Q: How does a small protein grip a site made largely of loops, where exposed backbone and charged side chains, well served by water, surround a few nonpolar groups? The target is an archaeal NFACT RNA-binding domain-containing protein.

Target sequence: MVNNFRKFTLDTGKDILAGKDANSNDGLVAQSKPKDVLLHTLAPGSPFVNVGENPEKGELKEAAIFCASKSQAWRDVKKDVVVNWFYKKDTTKGKKDKPGLWHTKHEGKIVVKKDEIIRLIDSQSQ

Starting minibinder: MIKILKSKIKDNILYVEFKFYDKPHEAKIDFSGEKPQVQLSPGVLYGNKDDFVDEIEELVKKR

Co-folded model of the target and the binder:
Amino acid sequence: MVNNFRKFTLDTGKDILAGKDANSNDGLVAQSKPKDVLLHTLAPGSPFVNVGENPEKGELKEAAIFCASKSQAWRDVKKDVVVNWFYKKDTTKGKKDKPGLWHTKHEGKIVVKKDEIIRLIDSQSQ
Amino acid sequence: MIKILKSKIKDNILYVEFKFYDKPHEAKIDFSGEKPQVQLSPGVLYGNKDDFVDEIEELVKKR
């Protein structure tokens, strides 16, 4: 099976991975280690993003901005996006759950401002 | 599996209370603009907005 993940390099040089669709999202979460930190927008229509274990606060924020930038919420409305972060170990997916649908027991959230998303997008088109 | 507990429509917004993995959740689906806008309580990570809206509407109609 070929997993076609997005890769993004944080300012610290750390590479993070993101899904492109429901199947690659499932593959990403499934291959994650129990203590890996994952991100997903609060609204439906988001990639899962894996920022790895013990991200620095700035790394987590940067991953959240990236996650928001690839979300349906951003594409559709162009406003602030709430992004959740959680551990792989706290996620659940049953055999009957649709591709891309997961539950998490515990999470934190980050409000990503519209201007932060715009700045990321502009920096990628230099 | 998503199980609808309550639903109501007010001012083009569908308000839904549901259970998923035995946890209560809420969604608001605002149909007033060009595209539906979804607010969803934490813990439900759903991969596609249109599919979510379609599933919720179908489940609400079947009650």

A: It has to replace that water with well-placed polar partners while covering the nonpolar surface. Every structure and binding effect here is computed, and however believable, none is measured. Each candidate is compared with the parent, the best design so far.

Q: What does G43->T do in the binder?

A: This loop glycine hydrogen-bonds through its backbone to target T104 and E107. The mutation is predicted to weaken binding greatly. Threonine reaches target L42 and N84, but both original bonds go, as does the packing of binder P42. A branched side chain probably forces the loop to shift.

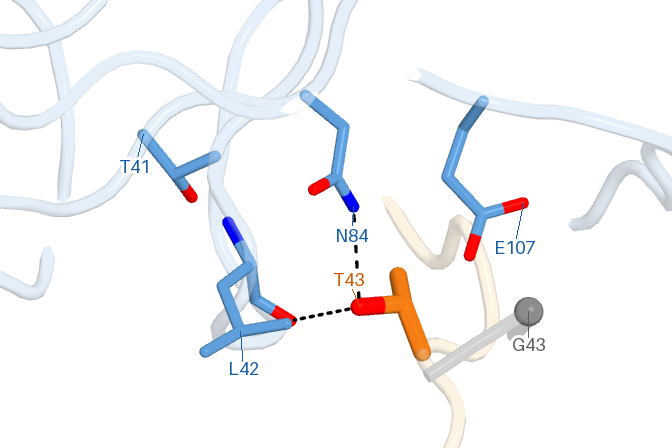
G43->T near target T41, L42, N84 and E107, with the old binder laid onto the new pose (old side chain gray, new orange, target blue). In every panel, a dashed line is a polar contact in that particular model; the text counts only contacts that most of the models share.

Q: And F20->Y, in the second strand?

A: F20 rests against target D97, L101 and H103. The candidate is a much poorer predicted binder. Tyrosine hydrogen-bonds to D97 while binder Y21 loses its hold on that residue, so the added hydroxyl may displace an existing partner.

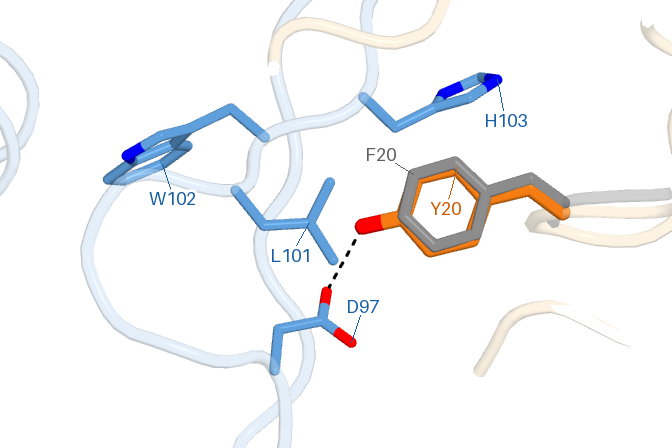
F20->Y with target D97, L101, W102 and H103.

Q: What about G43->E together with N48->Q?

A: G43 makes those backbone bonds, and the binder's loop residue N48 only grazes target P44, G45 and Q72. The pair is computed to be strongly unfavorable, and no reliable complex emerges. Glutamate might repel target E107, but the two effects cannot be separated.

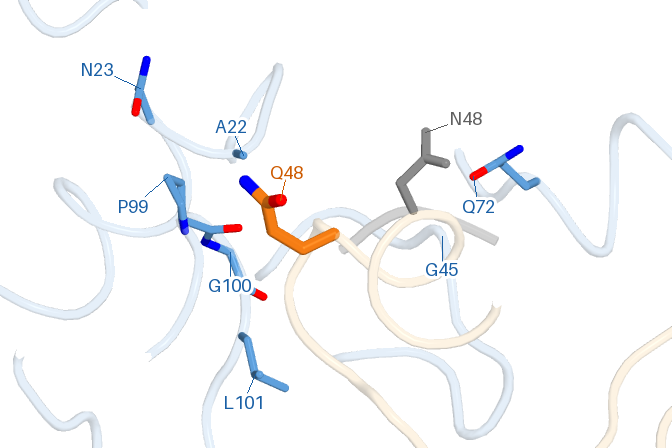
N48->Q, laid onto the earlier pose, near target G45, Q72, G100 and L101.

Q: How does Q37->F fare?

A: Q37, in the fourth strand, hardly reaches target D76 and V77. Predicted binding is essentially unchanged, and the parent stays. The ring settles against V77, but this contact, perhaps too peripheral, brings no evident gain.

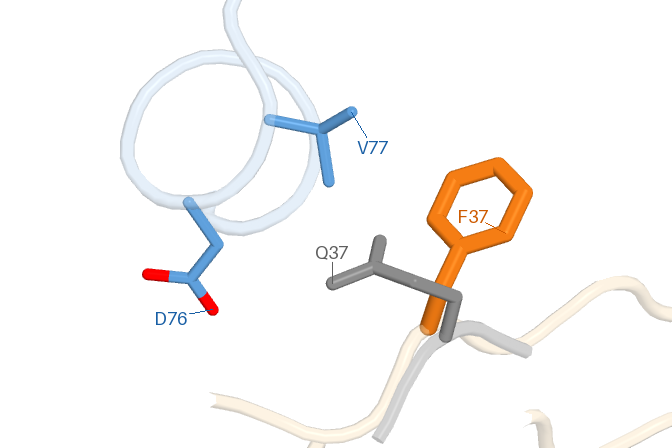
Q37->F with target D76 and V77.

Q: And L40->F, along the same strand?

A: L40 lies against target P44. This candidate is predicted to bind far worse. Phenylalanine still meets P44, but binder F52 loses that proline and binder P42 loses target L42. The larger ring probably unsettles its neighbors' fit.

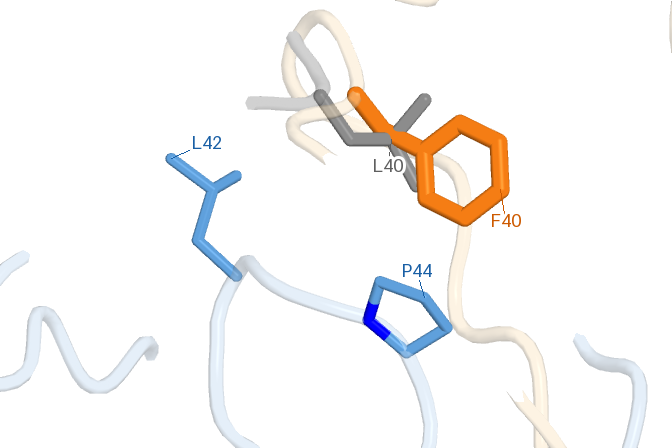
L40->F with target L42 and P44.

Q: What happens with K35->H plus G43->S?

A: K35, in a binder loop, forms a salt bridge with target D76, and G43 bonds to target T104 and E107. Together the mutations are predicted to weaken binding sharply, leaving no dependable pose. Histidine is shorter than lysine and mostly neutral, and serine constrains a backbone more than glycine, so either could be responsible.

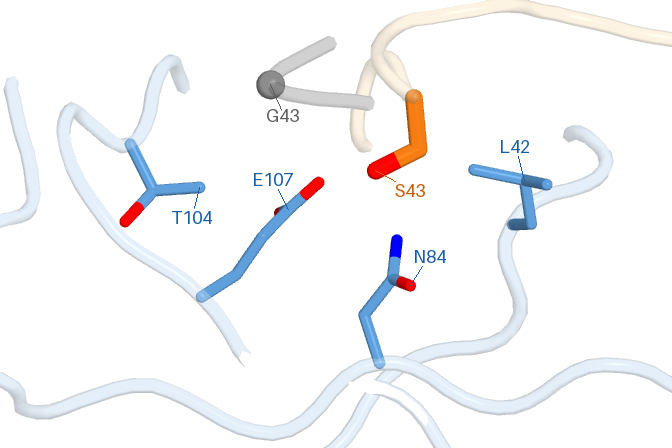
G43->S, laid onto the earlier pose, with target L42, N84, T104 and E107.

Q: What about S41->L?

A: This loop serine only brushes target L42. The mutation is computed to be highly unfavorable, with no trustworthy placement of the binder. So faint a contact does not explain that, though serine may help shape the loop.

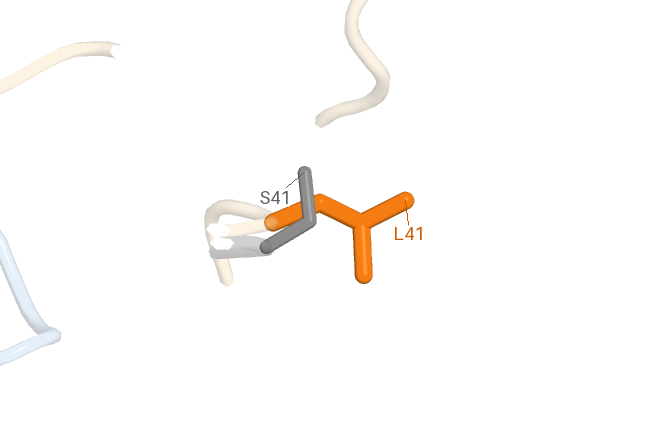
S41->L, with no target residue close enough to be drawn.

Q: And K23->R, in the third strand?

A: The lysine makes only glancing contact with target H103. Arginine is predicted to strengthen binding, and this candidate becomes the parent. It lies against H103, hydrogen-bonds to the backbone of target T104 and forms a salt bridge with target E107. Its flat, charged tip can plausibly serve several partners at once, outweighing losses such as the salt bridge from binder E55 to target K98.

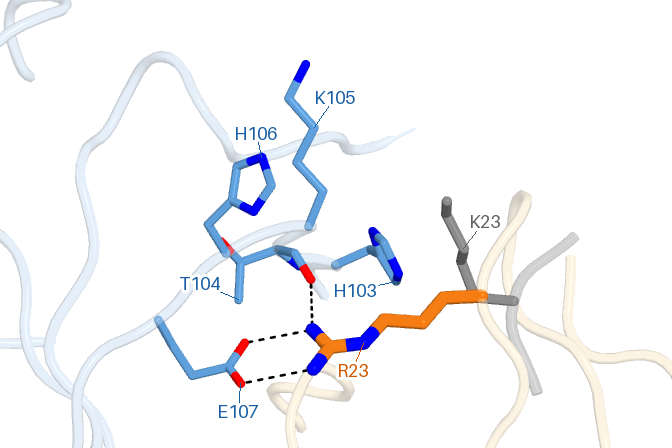
K23->R with target H103, T104, K105, H106 and E107.

Q: What does F20->Y do in this parent?

A: F20 still covers target D97, L101 and H103, and now also bonds to H103 through its backbone. The candidate is predicted to bind worse. Tyrosine adds contact with target W102, but again takes up D97 as binder Y21 lets go, which supports the idea of competition.

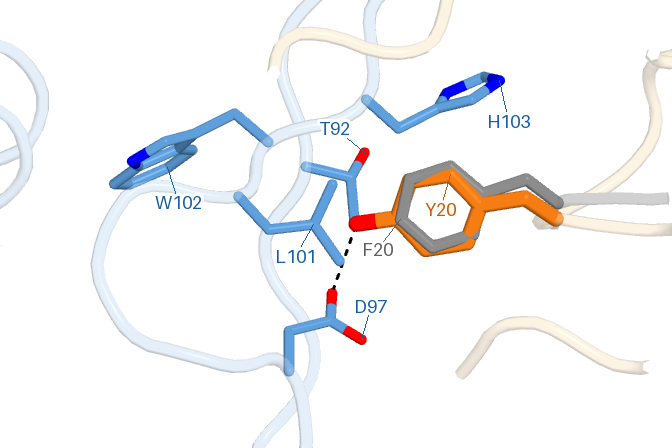
F20->Y with target T92, D97, L101, W102 and H103.

Q: How about Y46->S, in the fifth strand?

A: The backbone of Y46 bonds to target H40 and G45, while its ring leans on target L101. The candidate is a better predicted binder and takes over as parent, keeping R23. Serine retains both backbone bonds and touches target P44, and binder F20 gains contact with target W102. The backbone seems to do the main work here, and less bulk may let the surfaces settle together.

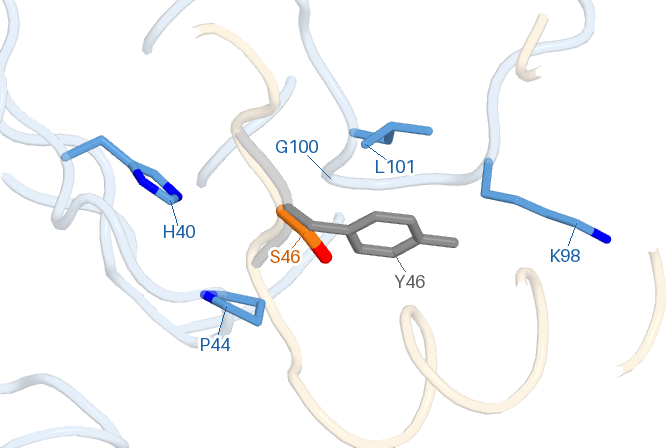
Y46->S with target H40, P44, K98, G100 and L101.

Q: And G47->S, next door?

A: This loop glycine makes a backbone-to-backbone hydrogen bond with target G100. The mutation is predicted to weaken binding severely, and the pose becomes uncertain. Such a close approach may leave no room for a side chain, or require angles that suit glycine.

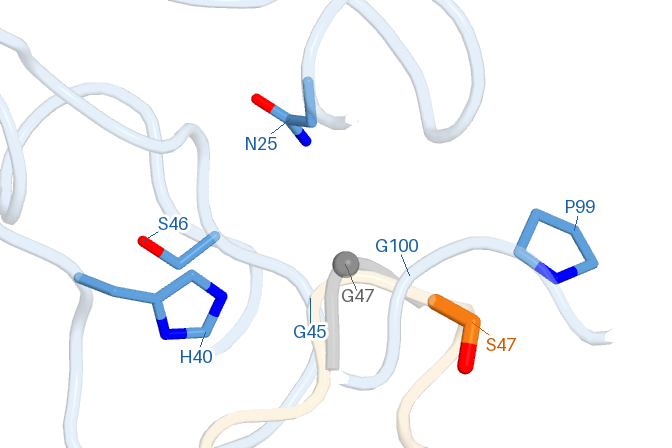
G47->S with target N25, H40, G45, S46, P99 and G100.

Q: What does L45->W do?

A: L45, in the fifth strand, nestles among target H40, F48, F86, W102 and T104, and its backbone pairs with that of W102. Tryptophan makes a far poorer predicted binder, without a settled pose. Leucine probably fills this largely aromatic pocket already, leaving too little space for an indole.

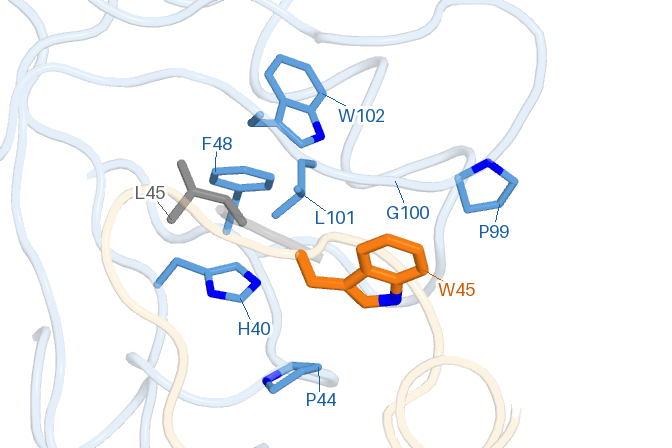
L45->W with target H40, P44, F48, P99, G100, L101 and W102.

Q: And R23->Y?

A: R23 engages target H103, the T104 backbone and E107. The change is computed to be very unfavorable and yields no convincing complex. Tyrosine lacks the positive charge and flexibility shared by lysine and arginine, and either loss may matter.

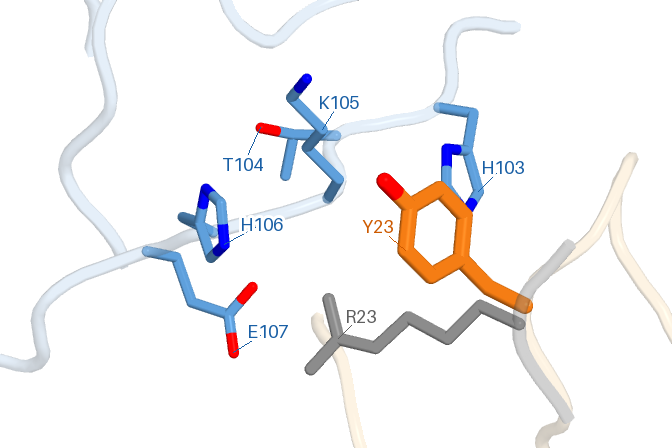
R23->Y, laid onto the earlier pose, with target H103, T104, K105, H106 and E107.

Q: What about N48->I?

A: N48 just skims target G45 and Q72. The candidate is predicted to bind much worse, with no reliable pose. The contacts offer little explanation, although asparagine often supports turns that branched isoleucine fits poorly.

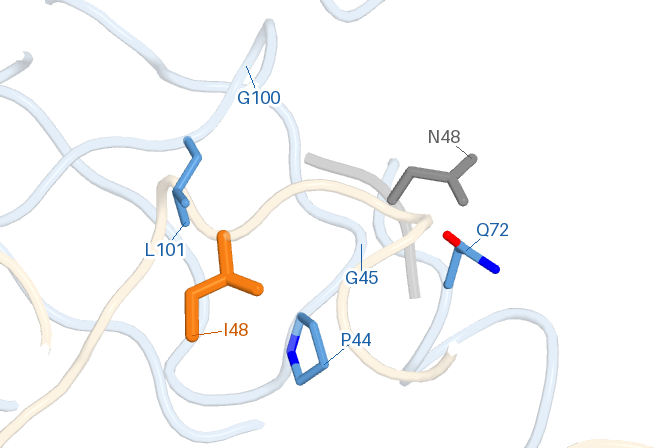
N48->I, laid onto the earlier pose, with target P44, G45, Q72, G100 and L101.

Q: And G47->S combined with E55->D?

A: G47 bonds to target G100, and E55, in the binder's helix, rests against target K98. The pair is predicted to weaken binding greatly, and the binder's placement is unresolved. G47->S alone does as much, so this says little about aspartate.

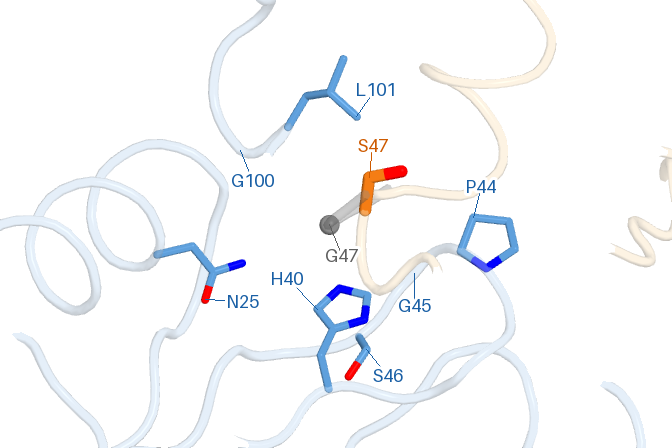
G47->S, laid onto the earlier pose, with target N25, H40, P44, G45, S46, G100 and L101.

Q: What about I13->V with Y21->H?

A: I13, in the second strand, has no lasting contact with the target. Y21, in a loop, touches target T92, D97 and H103 and hydrogen-bonds to D97 and the G94 backbone. The candidate is predicted to bind better and becomes the parent. Histidine keeps T92, H103 and the D97 bond but gives up G94. Binder H25 now bonds to and lies against target H103, while binder R23 loses its links to T104 and E107. The smaller ring may allow a better fit around H103, but neither mutation can be credited alone.

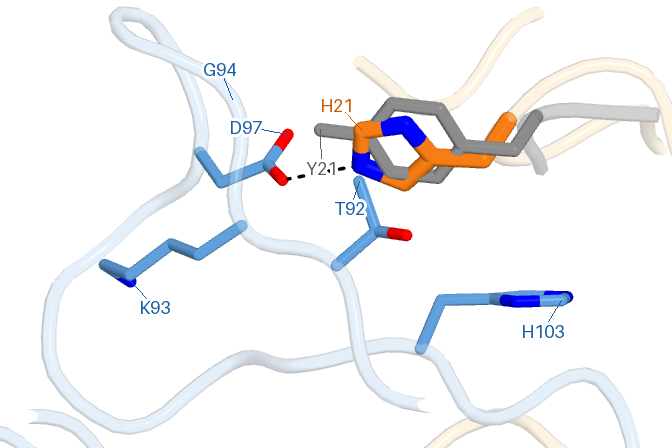
Y21->H with target T92, K93, G94, D97 and H103.

Q: Which design comes out best overall?

A: That one, carrying I13->V, Y21->H, K23->R and Y46->S. It is predicted to bind far better than the starting design, with a confidently modelled interface.

Its sequence: MIKILKSKIKDNVLYVEFKFHDRPHEAKIDFSGEKPQVQLSPGVLSGNKDDFVDEIEELVKKR

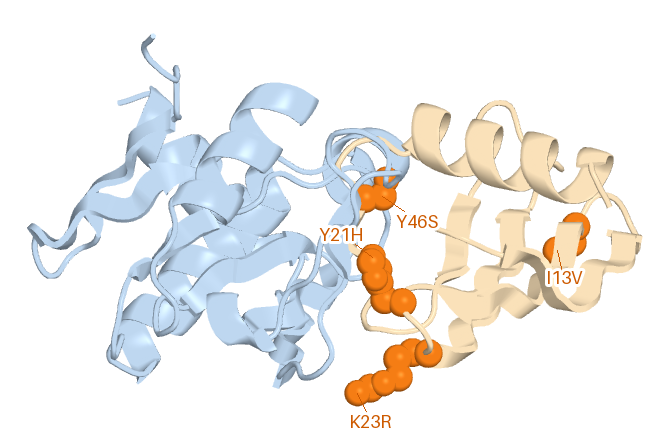
The whole final complex, target pale blue and binder pale orange, with side chains that differ from the start as orange spheres.

Q: What does this target want from a binder?

A: The predictions favor a close backbone fit from binder positions 43 to 47, bonding to target H40, G45, G100, W102 and T104. That stretch does best with glycine at both ends, leucine at 45 in the aromatic pocket and a small serine at 46.

Around target H103, they favor phenylalanine at binder position 20, a ring at 21 that can bond to target D97, and arginine at 23, although its salt bridge does not persist. The best design also covers target P44 with binder V38 and F52, and pairs binder K35 and K49 with target D76.

They disfavor extra bulk at binder positions 40 and 45, side chains at 43 and 47, tyrosine at 20 or 23, and branched nonpolar replacements for S41 and N48, even though those loop residues scarcely meet the target.